# Minibinder design against a Chloroflexota PemK/MazF family toxin

The target is a type II toxin-antitoxin system PemK/MazF family toxin from Chloroflexota.

Target sequence: MDIRQGDVFWITPNETNGIESDHIHPHVVIQVNAQNKVTVCALTTNLKRAKDPGNVLLDENEAGLPKQSVIVASQVSIVDATQLGEFIGTLKEQRIQQVLAGIRFLQTMTQHHE

Starting binder sequence: MEFTKEDAEELKELIKILKELAKKKDPFAAEHALNYIIRKAKSPEELKELLEIKRELREEISQ

Computed backbone of the complex, before any changes:
């Protein structure tokens, strides 16, 4: 297993729907878990999402991404490692820490608003 | 509906979250909270105070 925190992968949607590449999105690995499970956080090219709490705006070409992207702190999920598609690149450590902190902030904010 | 009483209450809640994160000694998460609060601040007095807090927080993070 050569998956590390901060790695960015394409994740292919469920093909049984007949909807293909138009719905794939890059995801960054937040945590590698037991039994081939990986916690990931989705990215979007909708740069207006950078204003949402906890989100992180990446630079152009950062981590090998083809378009400038925002890491969406509210879109964390657990996937099987076999669902990870093509490797894109890896975030620098400082960026990884910024992403994790954004997720922690959003979780704290959500607890106070429920 | 910009700068309303509802905005002021939201800002108070965000400041409570910032203080909680600082108490937990999570300066990176506190910086996320502070930056979000700064984007929402609408009065010169609020902004000036928040920028000073941001400066102090960045000092703690770099230690």
């Amino acid at each position: 297993m050569d998956i590390r925190q901060g790695d960015v992968f394409w994740i292919t949607p469920n093909e049984t729907n007949g909807i293909e590449s138009d719905h794939i999105h890059p995801h960054v690995v937040i945590q590698v878990n037991a039994q081939n499970k990986v916690t990931v956080c989705a990215l979007t090219t909708n740069l207006k999402r950078a204003k949402d709490p906890g989100n992180v705006l990446l630079d152009e070409n950062e981590a090998g991404l083809p378009k400038q992207s925002v890491i969406v702190a509210s879109q964390v999920s657990i996937v099987d490692a076999t669902q990870l598609g093509e490797f894109i690149g890896t975030l620098k450590e400082q960026r990884i820490q910024q992403v994790l902190a954004g997720i922690r902030f959003l979780q704290t904010m959500t607890q106070h608003h429920e | 509906m910009e700068f309303t009483k509802e905005d002021a209450e939201e800002l108070k809640e965000l400041i409570k979250i910032l203080k909680e994160l600082a108490k937990k000694k999570d300066p990176f998460a506190a910086e996320h909270a502070l930056n979000y609060i700064i984007r929402k601040a609408k009065s010169p007095e609020e902004l000036k105070e928040l920028l000073e807090i941001k400066r102090e927080l960045r000092e703690e993070i770099s230690q």

All structures and binding effects described here are computed predictions, and none has been measured.

## Binder helices 1 and 2

The first design, F28V/A29G, is inferior by the score to the starting binder, which remains the parent. Both changes shrink side chains in helix 2, and glycine tends to destabilize a helix. Neither sequence has a reliable predicted placement on the target, so contacts cannot explain the difference.

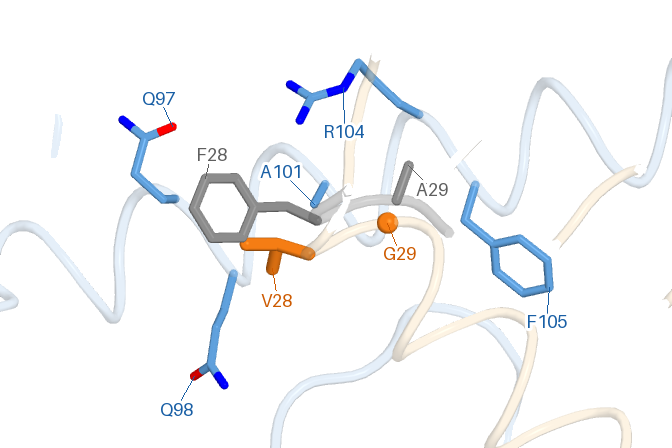
Binder changes F28V/A29G with target Q97, Q98, A101, R104 and F105, showing old side chains in gray, new ones in orange and target residues in blue. Each close-up shows one of several predicted models, with close polar atoms joined by dashes; the text follows the consensus of the predictions, so the two can differ.

H32L/R39K also proves inferior by the score. In helix 2, leucine removes the hydrogen-bonding ring of H32, while lysine keeps the charge at position 39. The binding mode is uncertain before and after, and the pair is dropped.

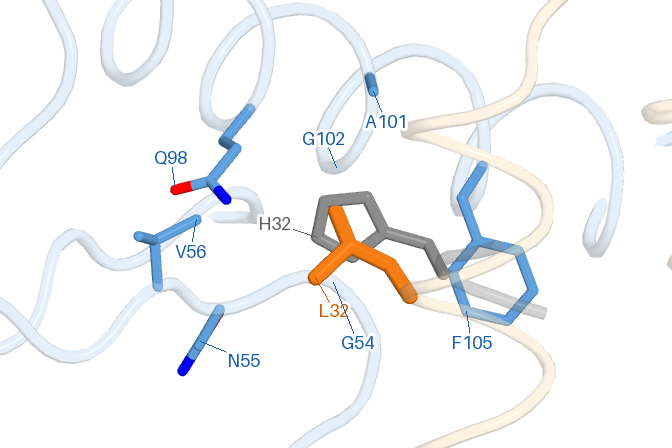
Binder change H32L with target G54, N55, V56, Q98, G102 and F105.

With I17V/A33I, the design is inferior to the parent by the score. It trims a side chain in helix 1 and adds a branched one in helix 2. The model still cannot place the binder with confidence, leaving no interaction to account for the result.

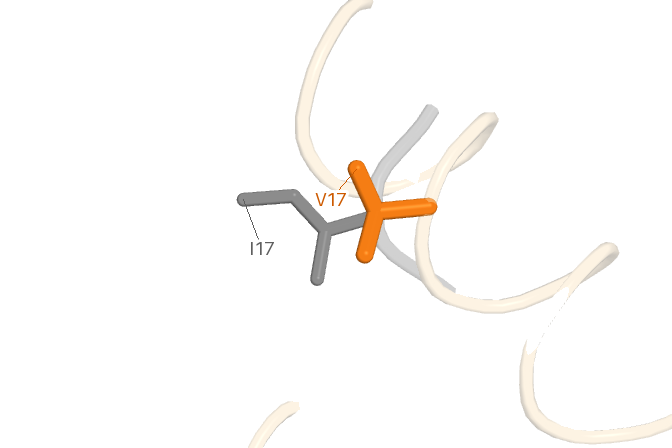
Binder change I17V, with the old binder overlaid on the new pose and no target residue near enough to draw.

L21F is far superior by the score and becomes the parent. Where the leucine version had no dependable pose, the new phenylalanine in helix 1 rests against target F105 and T108. This single change is enough to give a defined predicted interface, probably because the broad ring covers that nonpolar patch more fully than leucine can.

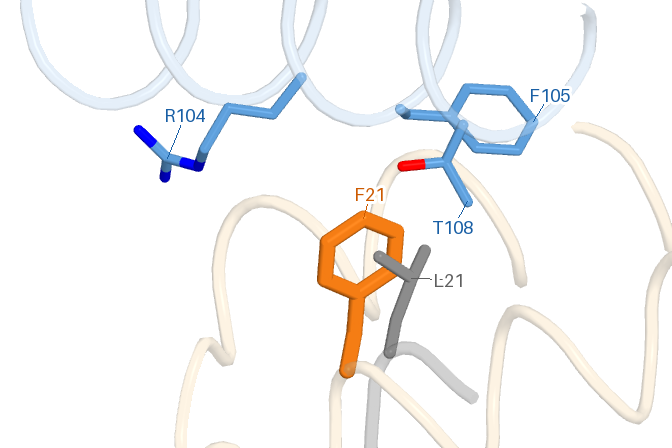
Binder change L21F with target R104, F105 and T108.

## Around target F105

F21N/D26Y/Y36W comes out far inferior by the score. In the parent, binder F21 lies against target F105 and T108, the loop residue D26 forms a salt bridge with target R104, and Y36 in helix 2 contacts target P53, F105 and M109. With one ring removed, a charge erased and another ring enlarged, the pose becomes uncertain. Any of the three changes could be responsible, and none is kept.

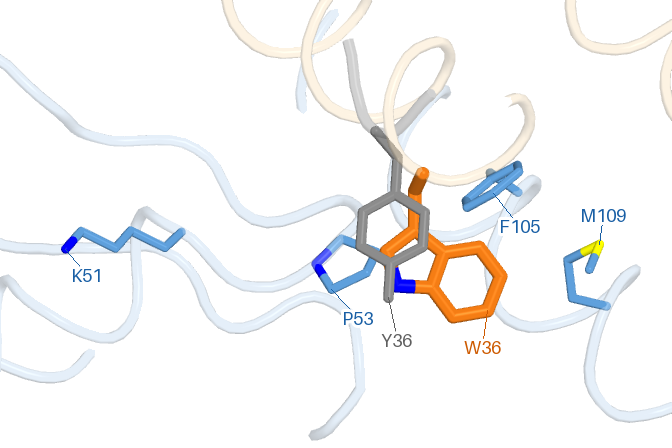
Binder change Y36W with target K51, P53, F105 and M109.

On its own, L14N is far inferior to the parent by the score. The leucine in helix 1 nestles against target F105 and M109, whereas asparagine makes no lasting contact. A short polar amide is probably a poor partner for these two hydrophobic side chains, so leucine stays.

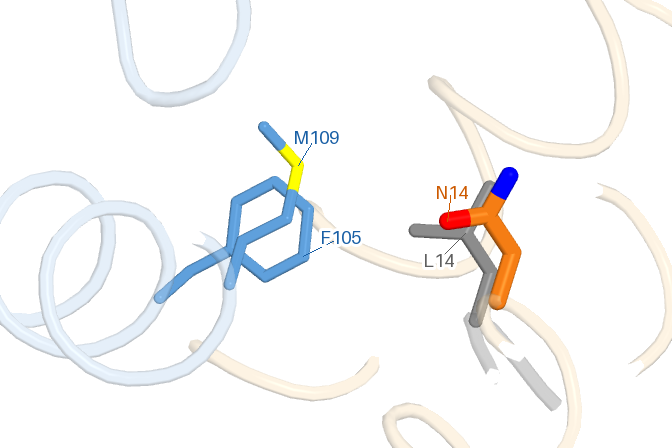
Binder change L14N with target F105 and M109.

Another single change, H32K, yields a far inferior design by the score. Binder H32 fits against target G54, A101, G102 and F105 and hydrogen-bonds to the backbone of target Q98 and G102. With lysine, the binder has no trustworthy placement. The site seems to need a compact ring that both fills space and pairs with backbone groups, which a flexible charged chain would do poorly.

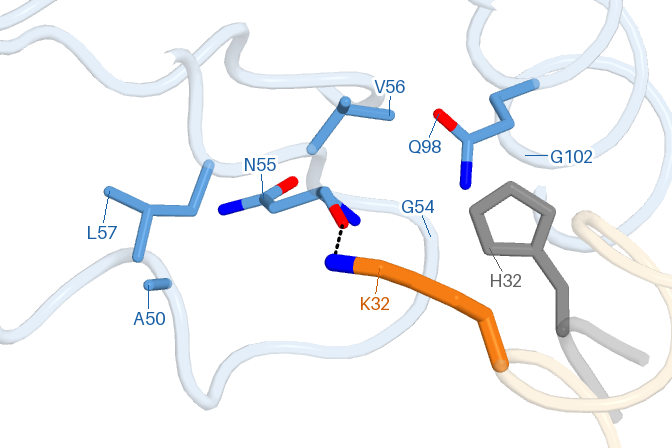
Binder change H32K with target G54, N55, V56, Q98 and G102.

## The rim at target H112 and K51

E13D/K16R/R39S is inferior by the score and is set aside. In the parent, binder E13 hydrogen-bonds to target H112 and K16 leans on the same histidine, while R39 touches target K51 and hydrogen-bonds to its backbone. None of the replacements holds a contact, and binder I17 also loses touch with target T108. Aspartate and serine may be too short to reach, though the three effects cannot be separated.

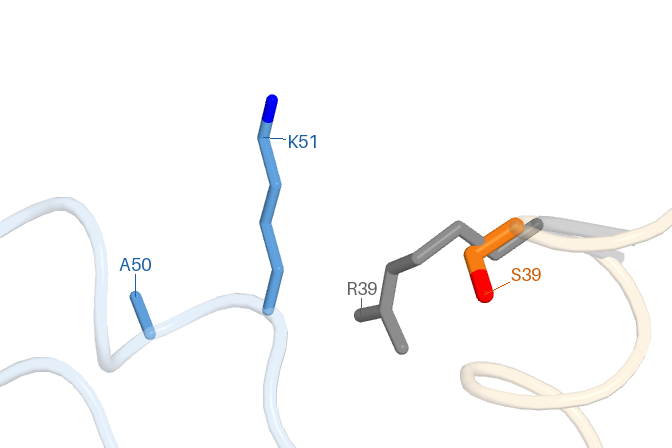
Binder change R39S with target A50 and K51.

A41V/E46L is superior by the score, and both changes pass into the parent. Position 41 is in a binder loop and position 46 in helix 3, and neither engages the target consistently before or after. The contacts do not explain the gain. Binder R39 even gives up its hydrogen bond to the backbone of target K51, which suggests that this bond is dispensable.

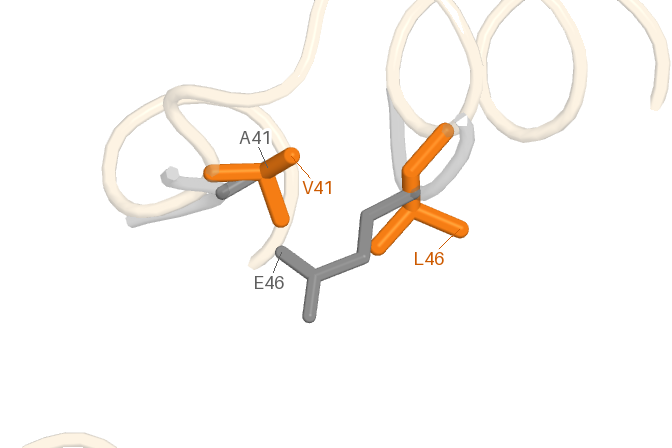
Binder changes A41V/E46L, with no target residue near enough to draw.

Adding M1Q/R39L/E60V gives a design that is superior by the score and takes over as the parent. Binder L39 lies against target K51, as the arginine did. Leucine may suit the hydrocarbon part of that lysine while removing a nearby like charge. Position 1 at the N-terminus and position 60 in helix 3 have no persistent target contact in either form, but they change at the same time, so the gain cannot be assigned to R39L.

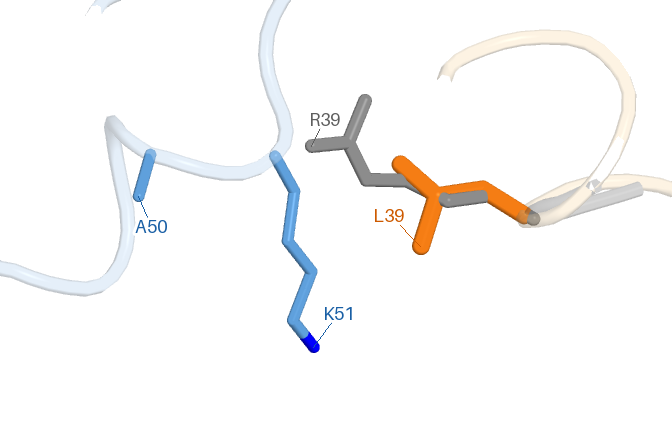
Binder change R39L with target A50 and K51.

## The binder's periphery and central helices

By the score, F3M/L18A/E31D is inferior to this parent. Binder E31 in helix 2 only grazes target Q98, and the shorter aspartate loses that contact. Position 3 in the N-terminal loop and position 18 in helix 1 show no regular contact either way, so little changes at the interface to explain the result.

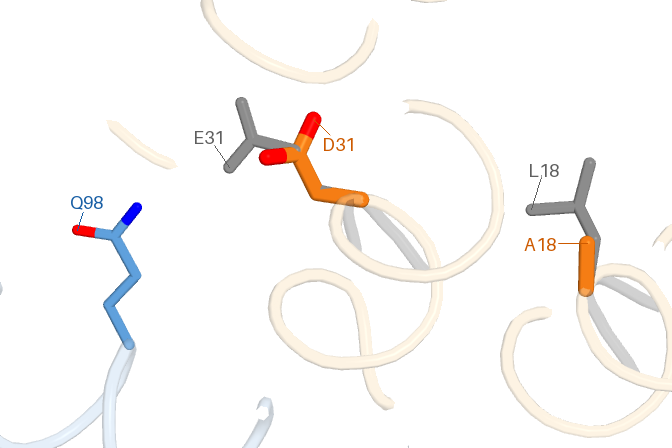
Binder changes E31D and L18A with target Q98.

F3M/L18A/L51E is likewise inferior by the score. None of these binder positions, including 51 in helix 3, holds a contact with the target before or after. Replacing two leucines with alanine and glutamate could loosen the binder's own packing, but that is an inference the interface contacts cannot confirm.

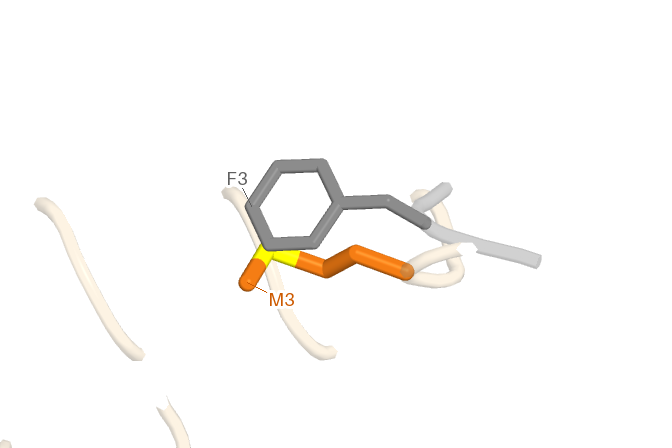
Binder change F3M, with no target residue near enough to draw.

The score places E13Y/A33F as far inferior to the parent. Binder E13 both touches and hydrogen-bonds to target H112, and A33 in helix 2 sits against target F105. With aromatic rings at both positions, the predicted pose is no longer reliable. A site filled by alanine may have little room for phenylalanine, although the loss of the glutamate could matter as well.

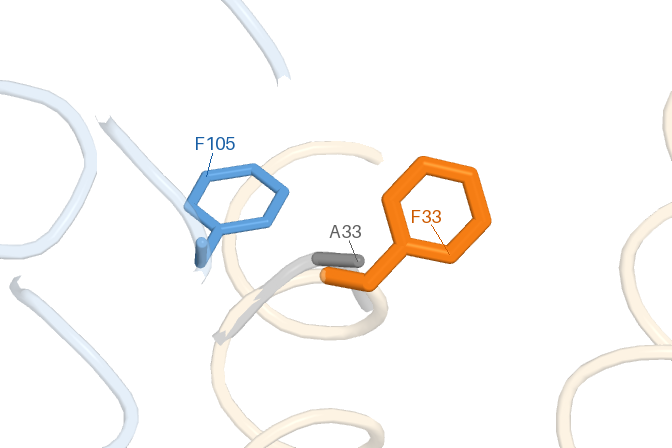
Binder change A33F with target F105.

K54E, a charge reversal in binder helix 3, is inferior by the score. Neither lysine nor glutamate makes a sustained contact with the target, so no direct interaction accounts for the difference. An effect on the binder's own charge balance is possible, and the lysine is retained.

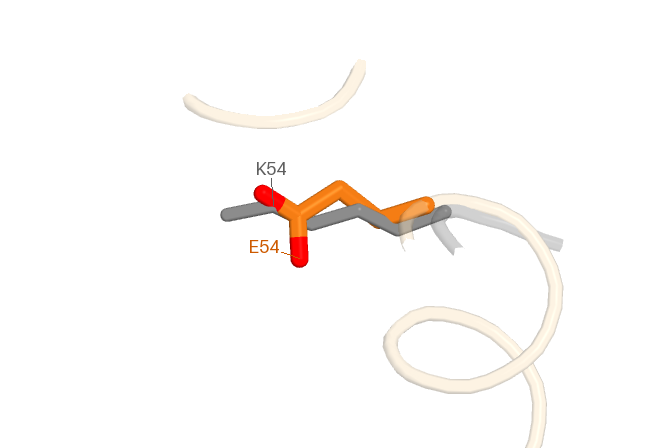
Binder change K54E, with no target residue near enough to draw.

F3M alone is about level with the parent by the score and is not adopted. Neither side chain settles on the target. Since methionine is tolerated here, the losses in the two earlier designs containing F3M more likely come from the accompanying changes. Both include L18A, which makes it a suspect without isolating it.

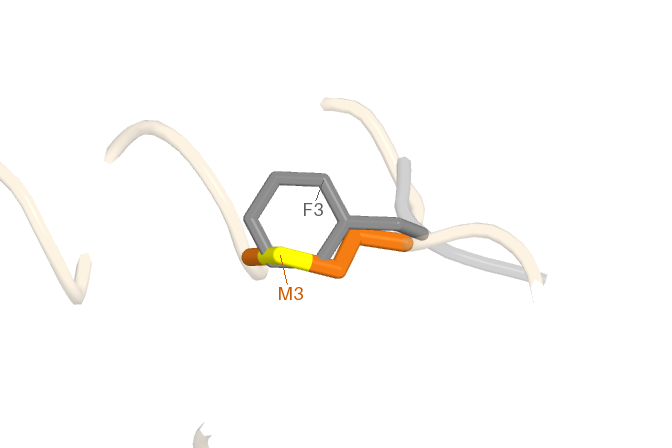
Binder change F3M, shown without target residues because none is close enough.

L14R/I61P turns out far inferior by the score. Arginine fails to keep the contacts that binder L14 makes with target F105 and M109, and binder I17 again comes away from target T108. In helix 3, proline loses the faint contact of I61 with target Q94 and may disrupt the end of the helix. The result agrees with L14N in suggesting that position 14 needs a hydrophobic side chain, though the proline may share the blame.

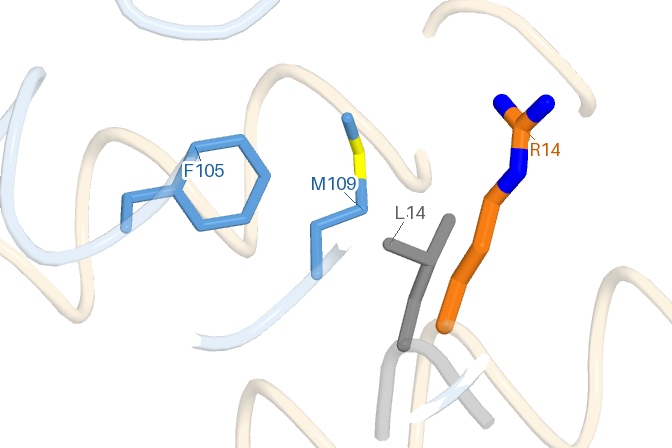
Binder change L14R with target F105 and M109.

For L18A/E59K/I61L, the outcome is inferior by the score. Leucine at binder position 61 brushes target Q94 just as isoleucine does, and positions 18 and 59 have no stable target contact in either design. The contacts therefore offer no explanation. L18A once more appears in an inferior design, consistent with a role for L18 in supporting the binder's fold.

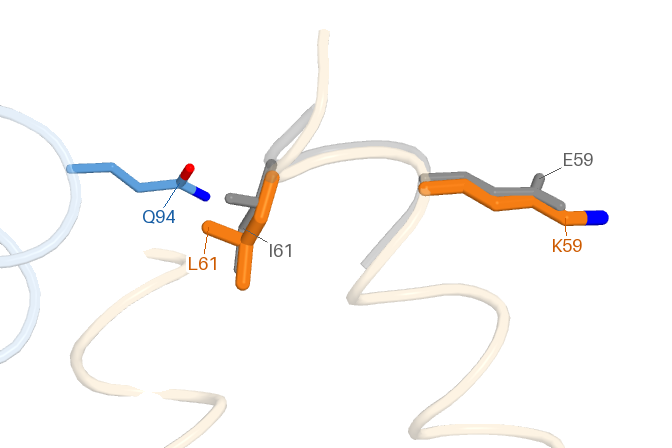
Binder changes I61L and E59K with target Q94.

## Beside target Q94, Q97 and Q98

D26E/F28W/E31P is far inferior by the score. In the parent, binder D26 pairs with target R104, F28 lies across target Q94, Q97 and Q98, and E31 makes marginal contact with Q98. After the changes, the model cannot settle on a pose. A longer acid may misalign the salt bridge, tryptophan may fit the glutamines poorly, and proline may distort helix 2, but this design does not distinguish among them.

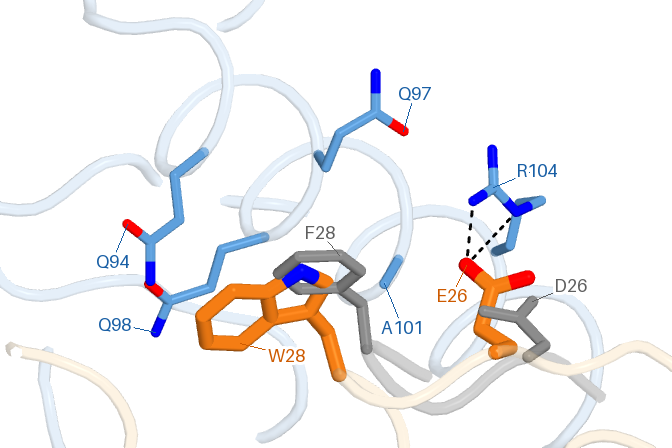
Binder changes F28W and D26E with target Q94, Q97, Q98, A101 and R104.

E13R/F28L/A33P gives a far inferior result by the score, again without a dependable pose. The changes replace the binder glutamate that bonds to target H112, the ring that covers the three target glutamines, and the alanine next to target F105. Proline within helix 2 is a plausible cause because it interrupts backbone hydrogen bonding, but the other two changes may also contribute.

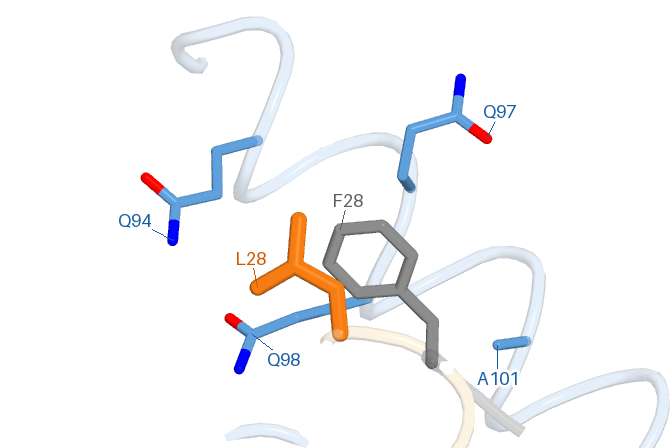
Binder change F28L with target Q94, Q97, Q98 and A101.

## What the target wants from a binder

The best design overall is the parent that emerges from M1Q/R39L/E60V, carrying M1Q/L21F/R39L/A41V/E46L/E60V relative to the start. It is far superior to the starting binder by the score, and its interface is predicted with confidence.

Final binder sequence: QEFTKEDAEELKELIKILKEFAKKKDPFAAEHALNYIILKVKSPELLKELLEIKRELREVISQ

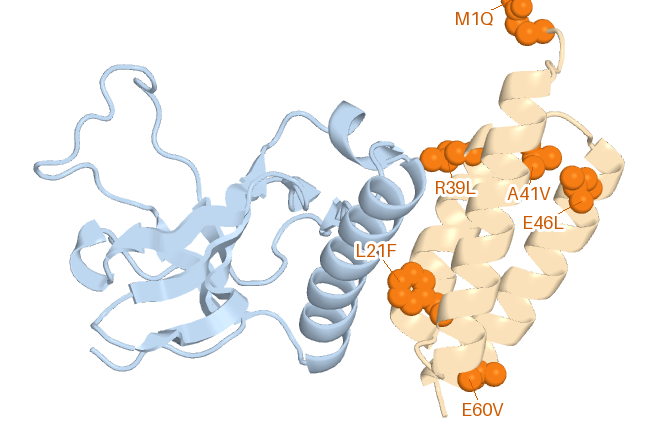
The whole final complex, with the target in pale blue, the binder in pale orange and side chains that differ from the start as orange spheres.

The predictions favor a largely hydrophobic binder face around target F105 and its neighbors T108 and M109, formed by binder L14, I17, F21, H32, A33 and Y36. Single changes give the clearest guidance: an aromatic ring at 21, a hydrophobic side chain at 14, and histidine at 32, where it also hydrogen-bonds to the target backbone.

The evidence elsewhere comes from combined changes and modelled contacts. It favors keeping binder position 33 small, I17 and Y36 against the hydrophobic patch, and phenylalanine at 28 over the target's glutamines. Around the rim, binder D26 supplies an acid for target R104, E13 and E20 hydrogen-bond to target H112, and L39 offers a nonpolar surface to target K51.

The predictions argue against polar or charged residues at binder position 14, lysine at 32 and, less conclusively, bulk at 33 or proline in the helices. Positions without target contacts also matter: A41V/E46L improves predicted binding, while K54E and every design containing L18A lower it, so binder K54 and L18 are best kept.